# Reshaping an antibody against a DUF2283 protein

Our target was a DUF2283 domain-containing protein from Bacillota.

Target sequence: MKFRYDPDADALYIRFNESSICETEEISQGVLLDIDEEGKLVGLEILNASKKLGKPPLTVEVELSKAATI

Starting antibody Fv, with heavy and light chains each numbered sequentially: VH: QVQLVQSGAEVKKPGSSVKVSCKASGGFEYTDAFHWVRQAPGQGLEWMGIIFVHNGRAYYNQRFKGRVTITADESTSTAYMELSSLRSEDTAVYYCARAHVTGMSYGPLDVWGQGTLVTVSS VL: DIVMTQTPLSLSVTPGQPASISCRSSQSLLDDFGFTLLHWYLQKPGQSPQLLIYEASNRASGVPDRFSGSGSGTDFTLKISRVEAEDVGVYYCMQSFQILLTFGQGTKLEIK

Modelled complex:
Amino acid sequence: MKFRYDPDADALYIRFNESSICETEEISQGVLLDIDEEGKLVGLEILNASKKLGKPPLTVEVELSKAATI
Amino acid sequence: QVQLVQSGAEVKKPGSSVKVSCKASGGFEYTDAFHWVRQAPGQGLEWMGIIFVHNGRAYYNQRFKGRVTITADESTSTAYMELSSLRSEDTAVYYCARAHVTGMSYGPLDVWGQGTLVTVSS
Amino acid sequence: DIVMTQTPLSLSVTPGQPASISCRSSQSLLDDFGFTLLHWYLQKPGQSPQLLIYEASNRASGVPDRFSGSGSGTDFTLKISRVEAEDVGVYYCMQSFQILLTFGQGTKLEIK
């Protein structure tokens, strides 16, 4: 998973895998999904990112939730 | 499909300013960016600057040393480029062009206006 | 500034014959996501430029398949497999790797 923030465009790009992008869909204002030919998610684009996510530096924290015991 | 319609040709004196308009038929989209590119007679293409619709910020080619101002009016779906302190070397056709902004690219320039001839005569 | 250098600057071609135009950038145009940010435009006489090829090798909508683009890194080629009279004009390469967009000098294509 790769993140790129472009300060000139104020755009954040998150790429989940290396599949080719077949289609890009704006699902809400300034939030775009990049989709491969099978309909699977390849990337997420966020425009006006500083207003949506806060100004850099950005921190990413990943916390795994507890799984239910079977 | 968008079309870009520019204002008409202008004849200017040295030291004056010119403001060229570029109207996007069908309106602005949040992902739009508008570039300005000029072409002196018999010469190649020269990038002048860009404006992003989503935040209204503009960036300029430093060759123009602050003589260029690029703006956009969302209510009229019109971008503007103003070039001040005109010189005879500024005689050119001025184009507006659209790109979609992504986190991956500033181009390509997929739609171009018809061009606006600005003549600076002494 | 990324300098874009085209060769040749002028080209005369007999109709039906192939044509090839080279573009070289002063640095790699391959981004960290694997996109090659090089585009080709045609400016027909008296017209605005129009997009032909984007991202080195993709034809823009409505562009005939006799046009093809190739290359990566710093060396790029536009090919026309069989030149037609409507192909006359000036061809430009352009990089969008940096916000400061730069064009090649242009290649004028003429029919013999």

Every structure and binding effect described here was predicted by computation, not measured.

## Mutant 1

We began with heavy Gly103Arg and Met104Ala, and predicted affinity stayed about level. Where glycine had only brushed the target, arginine lay against target Tyr13 and Ile21 and made backbone hydrogen bonds to Arg4 and Glu45. Alanine, meanwhile, gave up methionine's packing on target Tyr13. Perhaps gain and loss cancelled. The starting design remained our baseline.

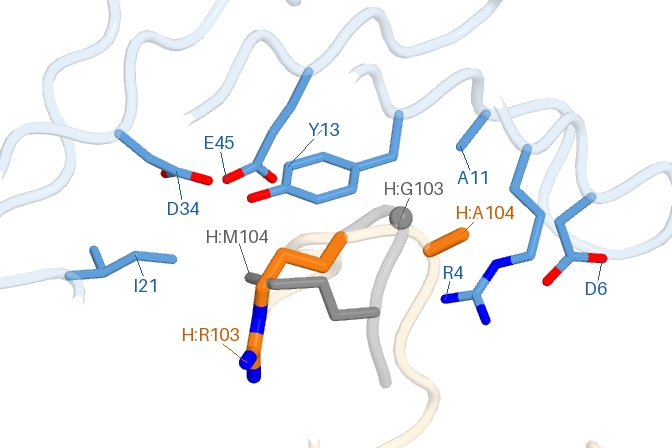
Heavy Gly103Arg and Met104Ala, with old side chains gray, new ones orange, and target residues including Arg4, Tyr13, Ile21 and Glu45 blue. Throughout, dashed lines are the polar contacts of just the one model drawn; the text follows the consensus of the predictions, so the two can differ.

## Mutant 2

Next came heavy Phe52Val with light Phe33Tyr. Computed binding went down sharply, and both were discarded. Heavy Phe52 had rested on target Asp8 and Ala9, and light Phe33 on target Lys2, Arg4, Tyr13 and Arg15. The mutant could not be placed reliably, so we could not tell whether the smaller valine, the added hydroxyl or both were responsible.

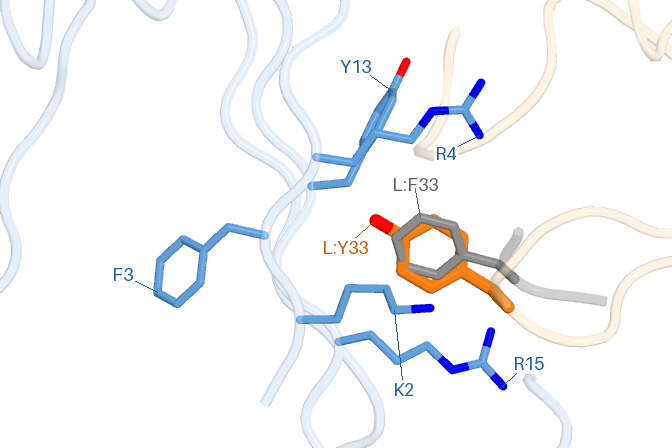
Light Phe33Tyr with target Lys2, Arg4, Tyr13 and Arg15.

## Mutant 3

Heavy His54Tyr together with heavy Gly103Arg was predicted to improve binding. Tyrosine kept histidine's hydrogen bond to the target Ala9 backbone and its packing on Leu47 and Asn48, while adding packing on Ala9 and a backbone hydrogen bond to Asn48. Arginine reached target Tyr13 and Ile21 and hydrogen-bonded to Thr24 and, through its backbone, Glu45. Both larger side chains plausibly covered more of the target, although light Ile99 slipped off target Asp8. This mutant became the baseline.

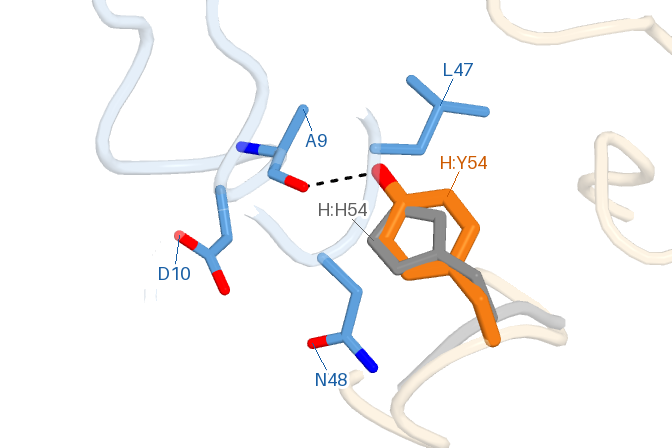
Heavy His54Tyr beside target Ala9, Asp10, Leu47 and Asn48.

## Mutant 4

With heavy Tyr54His and Val101Ile, predicted affinity fell. Returning to histidine removed the packing on target Ala9 and the backbone bond to Asn48, while isoleucine only grazed target Leu47, where valine had been seated. Either loss could have mattered, and the baseline stood.

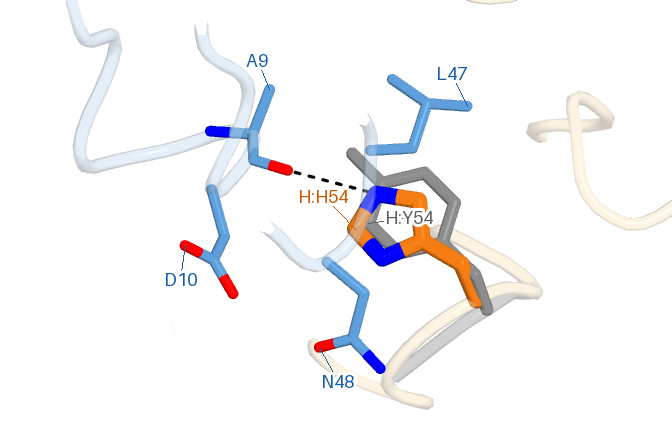
Heavy Tyr54His beside target Ala9, Leu47 and Asn48.

## Mutant 5

Heavy Tyr54Phe and light Phe35Tyr were expected to reduce affinity greatly. Chemically, these were small changes: a hydroxyl left the ring that had hydrogen-bonded to target Ala9, and another appeared on the ring against target Ile21. Losing that bond or burying a polar group might have been costly, but no trustworthy complex emerged to show it. Neither replacement was kept.

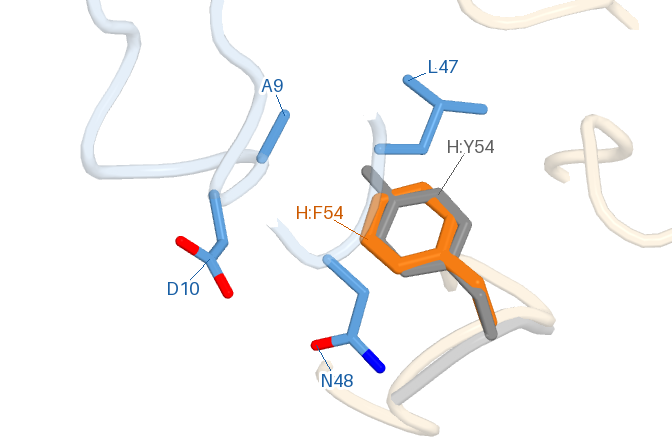
Heavy Tyr54Phe with target Ala9, Leu47 and Asn48.

## Mutant 6

Heavy Tyr54Leu came with light Phe33Asn, and predicted affinity fell steeply. Leucine could not supply tyrosine's side-chain hydrogen bond to target Ala9, and asparagine lacked the broad face that had covered target Arg4 and Tyr13. Those explanations remained inferences, because the binding mode was uncertain. The baseline was unchanged.

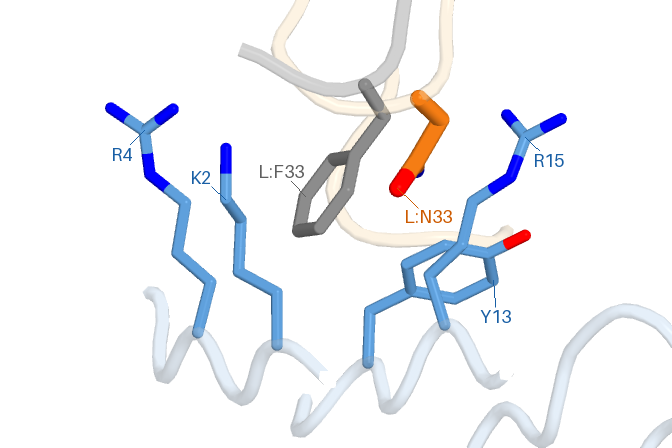
Light Phe33Asn, laid onto the earlier design's pose, with target Lys2, Arg4, Tyr13 and Arg15.

## Mutant 7

At the same positions, heavy Tyr54Trp and light Phe33Glu were predicted to impair binding. Here the antibody sat differently on the target. Tryptophan left target Leu47 and Asn48 for a surface including Arg4, Tyr13 and Glu45. Glutamate abandoned phenylalanine's site, hydrogen-bonding to target Asn48 and touching Lys51. The new arrangement apparently did not repay what was lost, and we left it behind.

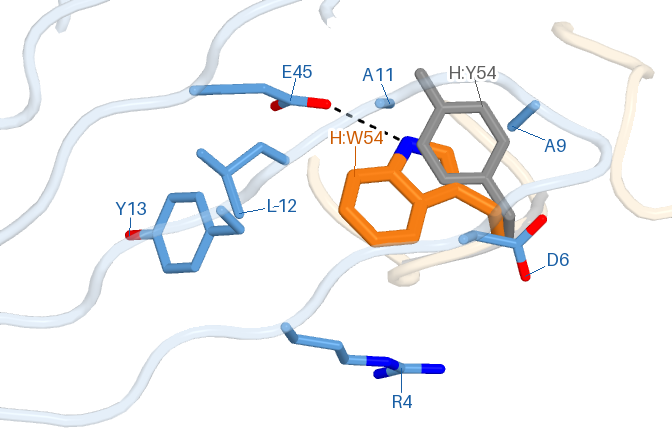
Heavy Tyr54Trp near target Arg4, Tyr13 and Glu45, with the old binder laid onto the new pose.

## Mutant 8

Heavy Met104Ala, on its own, left computed binding essentially unchanged. Methionine had stretched across target Arg4, Tyr5, Asp6 and Tyr13, whereas alanine scarcely reached the target. That packing seemed to be worth little overall, perhaps because immobilizing a flexible side chain carries its own cost. The baseline kept methionine.

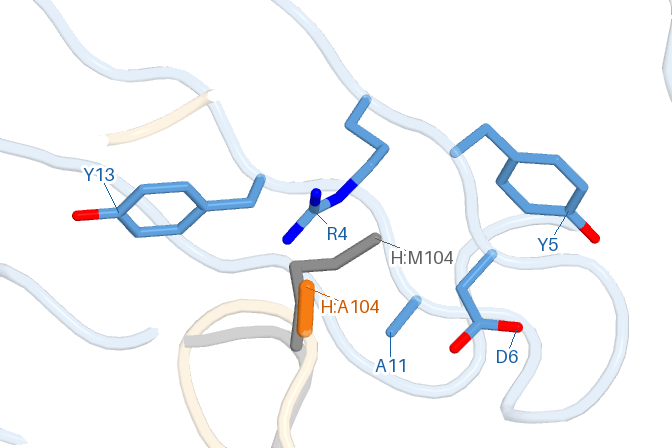
Heavy Met104Ala near target Arg4, Tyr5, Asp6 and Tyr13.

## Mutant 9

The heavy chain then received Tyr59Lys, Val101Ile and Met104Ala, and predicted affinity rose. Tyrosine had hydrogen-bonded to the backbone of target Asp8; lysine instead formed a salt bridge with its carboxylate. Heavy Phe52 and light Ile99 also closed in on that aspartate. Isoleucine preserved valine's contact with target Leu47, and alanine shed methionine's packing. Charge pairing was an attractive explanation, but the lysine was not tested alone. All three replacements entered the baseline.

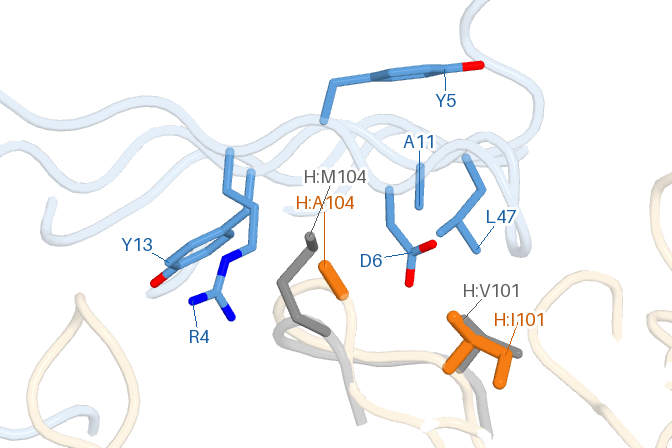
Heavy Met104Ala and Val101Ile with target Arg4, Asp6, Tyr13 and Leu47.

## Mutant 10

Heavy Lys59Pro and Ile101Phe made little difference to predicted affinity. Proline surrendered the salt bridge to target Asp8, while phenylalanine extended isoleucine's packing from target Leu47 to Ala9 and Ala11. The wider hydrophobic contact may have offset the lost charge pair, though neighboring contacts shifted too. We stayed with the baseline.

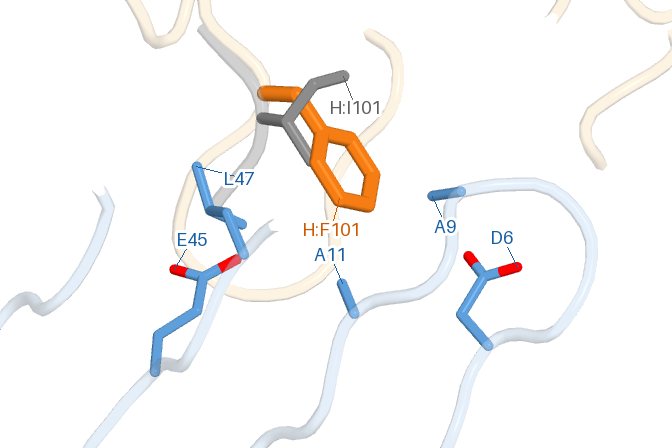
Heavy Ile101Phe among target Ala9, Ala11 and Leu47.

## Mutant 11

A single replacement, heavy Asn55Arg, was predicted to impair binding severely. Asparagine had hardly engaged the target, yet arginine hydrogen-bonded to the backbone of target Pro7 and Asp8 and lay against Asp10. A positive charge near acidic residues looked favorable, so the contacts did not explain this result. Asparagine stayed.

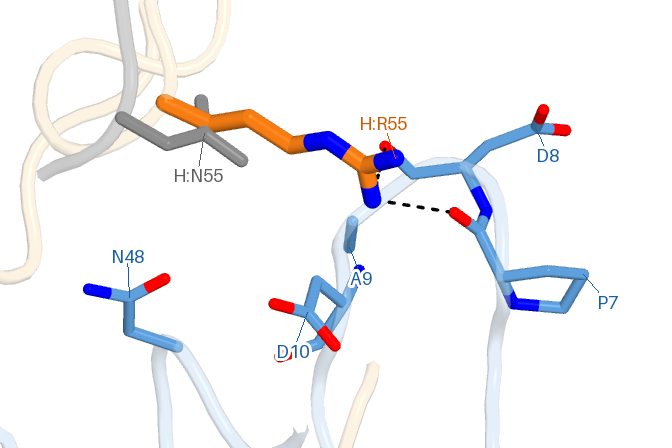
Heavy Asn55Arg beside target Pro7, Asp8 and Asp10.

## Mutant 12

With heavy Tyr106His and light Phe33Asp, computed binding went down. Histidine retained the hydrogen bond to target Asp6 but lost tyrosine's packing there. Aspartate gained a salt bridge to target Arg4 and still touched Tyr13, but let go of Lys2, Phe3 and Arg15. Light Phe35 also lost its packing. The new charge pair apparently could not make up for the missing aromatic surfaces, and the baseline held.

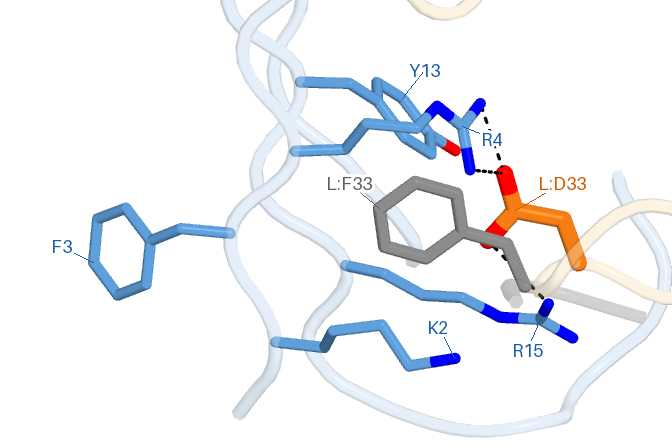
Light Phe33Asp with target Lys2, Phe3, Arg4, Tyr13 and Arg15.

## Mutant 13

Heavy Tyr54His, this time alone, was expected to reduce affinity. Histidine still hydrogen-bonded to the target Ala9 backbone, but the packing on Ala9 and the backbone bond to Asn48 disappeared. This comparison isolated tyrosine's advantage and suggested that its fit mattered beyond the hydrogen bond both residues could make. We kept tyrosine.

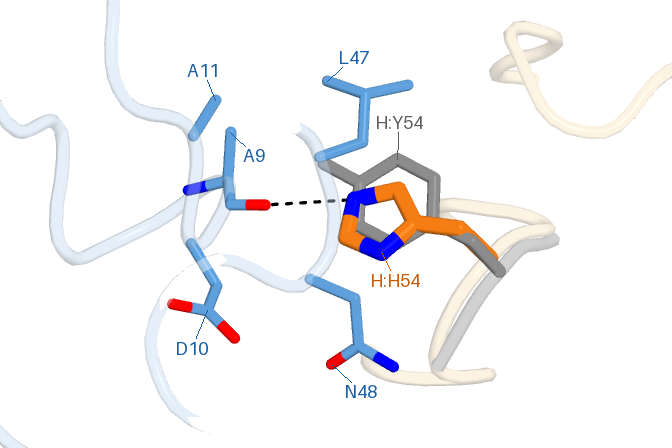
Heavy Tyr54His near target Ala9, Ala11, Leu47 and Asn48.

## Mutant 14

With heavy Thr102Val, computed binding went up. Exchanging a hydroxyl for a methyl group changed little directly, since both residues only skimmed target Glu45. Nearby, however, heavy Ala104 settled onto target Ala11 and Leu12, and heavy Tyr106 onto target Ala9, while the light chain lost a backbone bond to target Arg15 and packing on Ile21. Valine may have helped the third heavy-chain loop seat itself. It joined the baseline.

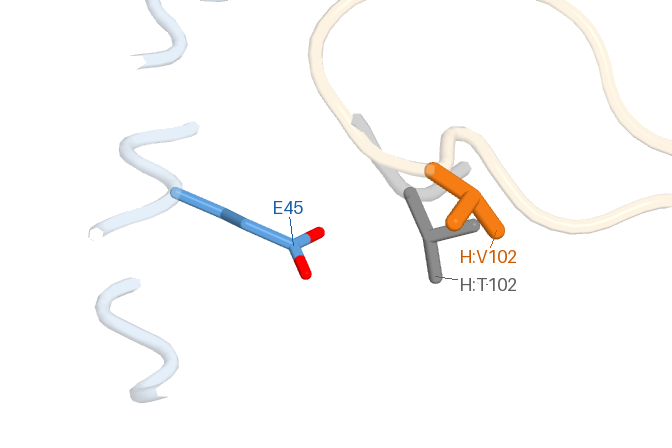
Heavy Thr102Val beside target Glu45.

## Mutant 15

Heavy Phe52Met and Ala104Met followed, and predicted affinity fell. Heavy Met52 kept phenylalanine's contact with target Ala9 but not Asp8. Heavy Met104 still met target Arg4 and Tyr13 but lost alanine's packing on Ala11 and Leu12, and heavy Ile101 came off target Leu47. The longer side chain at 104 may have displaced this version of the loop, although we could not separate the replacements. Both were dropped.

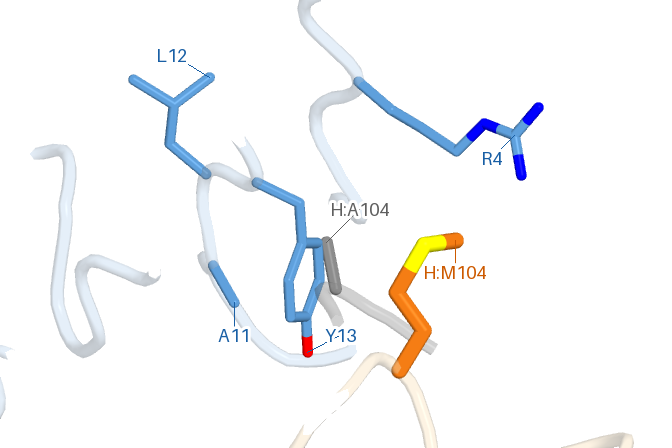
Heavy Ala104Met with target Arg4, Ala11, Leu12 and Tyr13.

## Mutant 16

Heavy Ser105Gly and light Phe33Leu were predicted to impair binding. Glycine lost serine's faint touch on target Arg4, while leucine reached the same target residues as phenylalanine and added a backbone bond to Arg15. The contacts thus offered no clear cause. A more flexible loop or the loss of a flat ring beside positive charges was possible. The baseline stood.

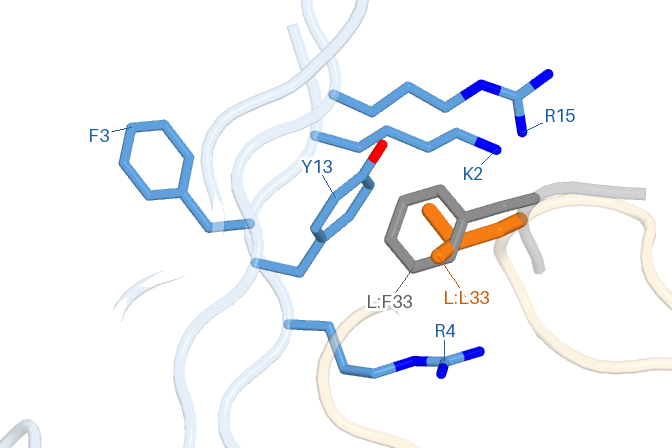
Light Phe33Leu among target Lys2, Arg4, Tyr13 and Arg15.

## Mutant 17

Heavy Tyr30Ala and Arg103Ile arrived with light Asp31Tyr, and computed binding went down a long way. Alanine lost tyrosine's packing on target Gln29, Gly30 and Leu47 and its hydrogen bond to Lys52. Light Tyr31 offered target Arg4 a hydrogen bond in place of a salt bridge. Isoleucine preserved arginine's contacts, making the other replacements likelier causes, though none was isolated. None was carried forward.

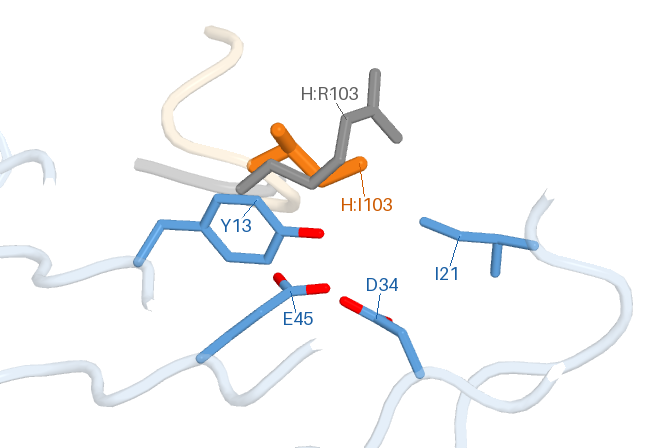
Heavy Arg103Ile near target Tyr13, Ile21 and Glu45.

## Mutant 18

Heavy Val102Ser and light Ile99Phe were expected to reduce affinity substantially. Serine, like valine, barely reached target Glu45, but heavy Ala104 lost its packing on target Ala11 and Leu12, and heavy Tyr106 its packing on target Asp6. This fitted an indirect, loop-shaping role for valine. Phenylalanine also failed to keep isoleucine's hold on target Asp8, so either replacement could have contributed. We retained the baseline.

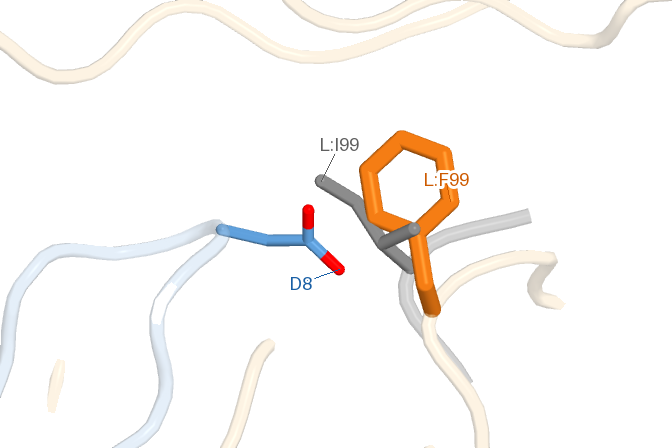
Light Ile99Phe beside target Asp8.

## What the predictions favored

The best design was mutant 14, carrying heavy His54Tyr, Tyr59Lys, Val101Ile, Thr102Val, Gly103Arg and Met104Ala with the original light chain. Its predicted affinity was far above that of the start, and its interface was modelled with moderate confidence.

Final sequence: VH: QVQLVQSGAEVKKPGSSVKVSCKASGGFEYTDAFHWVRQAPGQGLEWMGIIFVYNGRAKYNQRFKGRVTITADESTSTAYMELSSLRSEDTAVYYCARAHIVRASYGPLDVWGQGTLVTVSS VL: DIVMTQTPLSLSVTPGQPASISCRSSQSLLDDFGFTLLHWYLQKPGQSPQLLIYEASNRASGVPDRFSGSGSGTDFTLKISRVEAEDVGVYYCMQSFQILLTFGQGTKLEIK

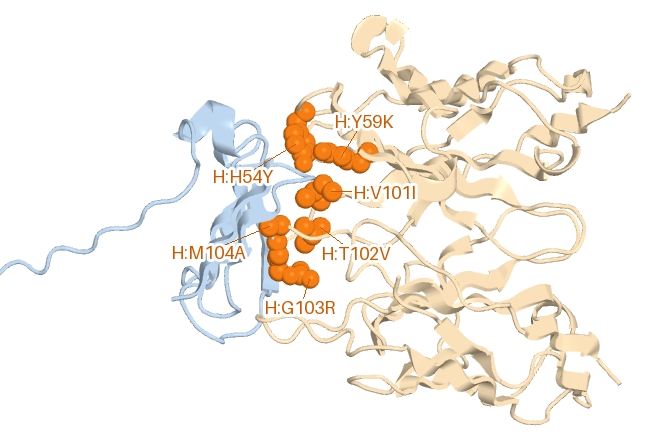
The final complex, with the target pale blue, the binder pale orange and side chains that differ from the start as orange spheres.

So what did this target want? The predictions favored aromatic side chains at several sites: heavy Tyr54 against target Ala9, Leu47 and Asn48, heavy Tyr30 by target Gln29 and Gly30, heavy Phe52 and Tyr106 around target Asp6 to Ala9, and light Phe33 across target Lys2, Arg4, Tyr13 and Arg15, with light Phe35 alongside. Of these, only heavy Tyr54 was tested in isolation.

They also favored complementary charges, with light Asp31 facing target Arg4 and heavy Lys59 facing target Asp8, although losing the latter pair was tolerated alongside a phenylalanine at heavy 101. In the third heavy-chain loop, the preferred combination was a hydrophobic residue at 101 against target Leu47, nonpolar valine at 102, arginine at 103 against target Tyr13, and a small alanine at 104.

The changes to avoid, by these predictions, were arginine at heavy 55, histidine at heavy 54, a hydroxyl side chain at heavy 102, and combinations that disturbed the aromatic sites, even when they offered a new hydrogen bond or salt bridge in return.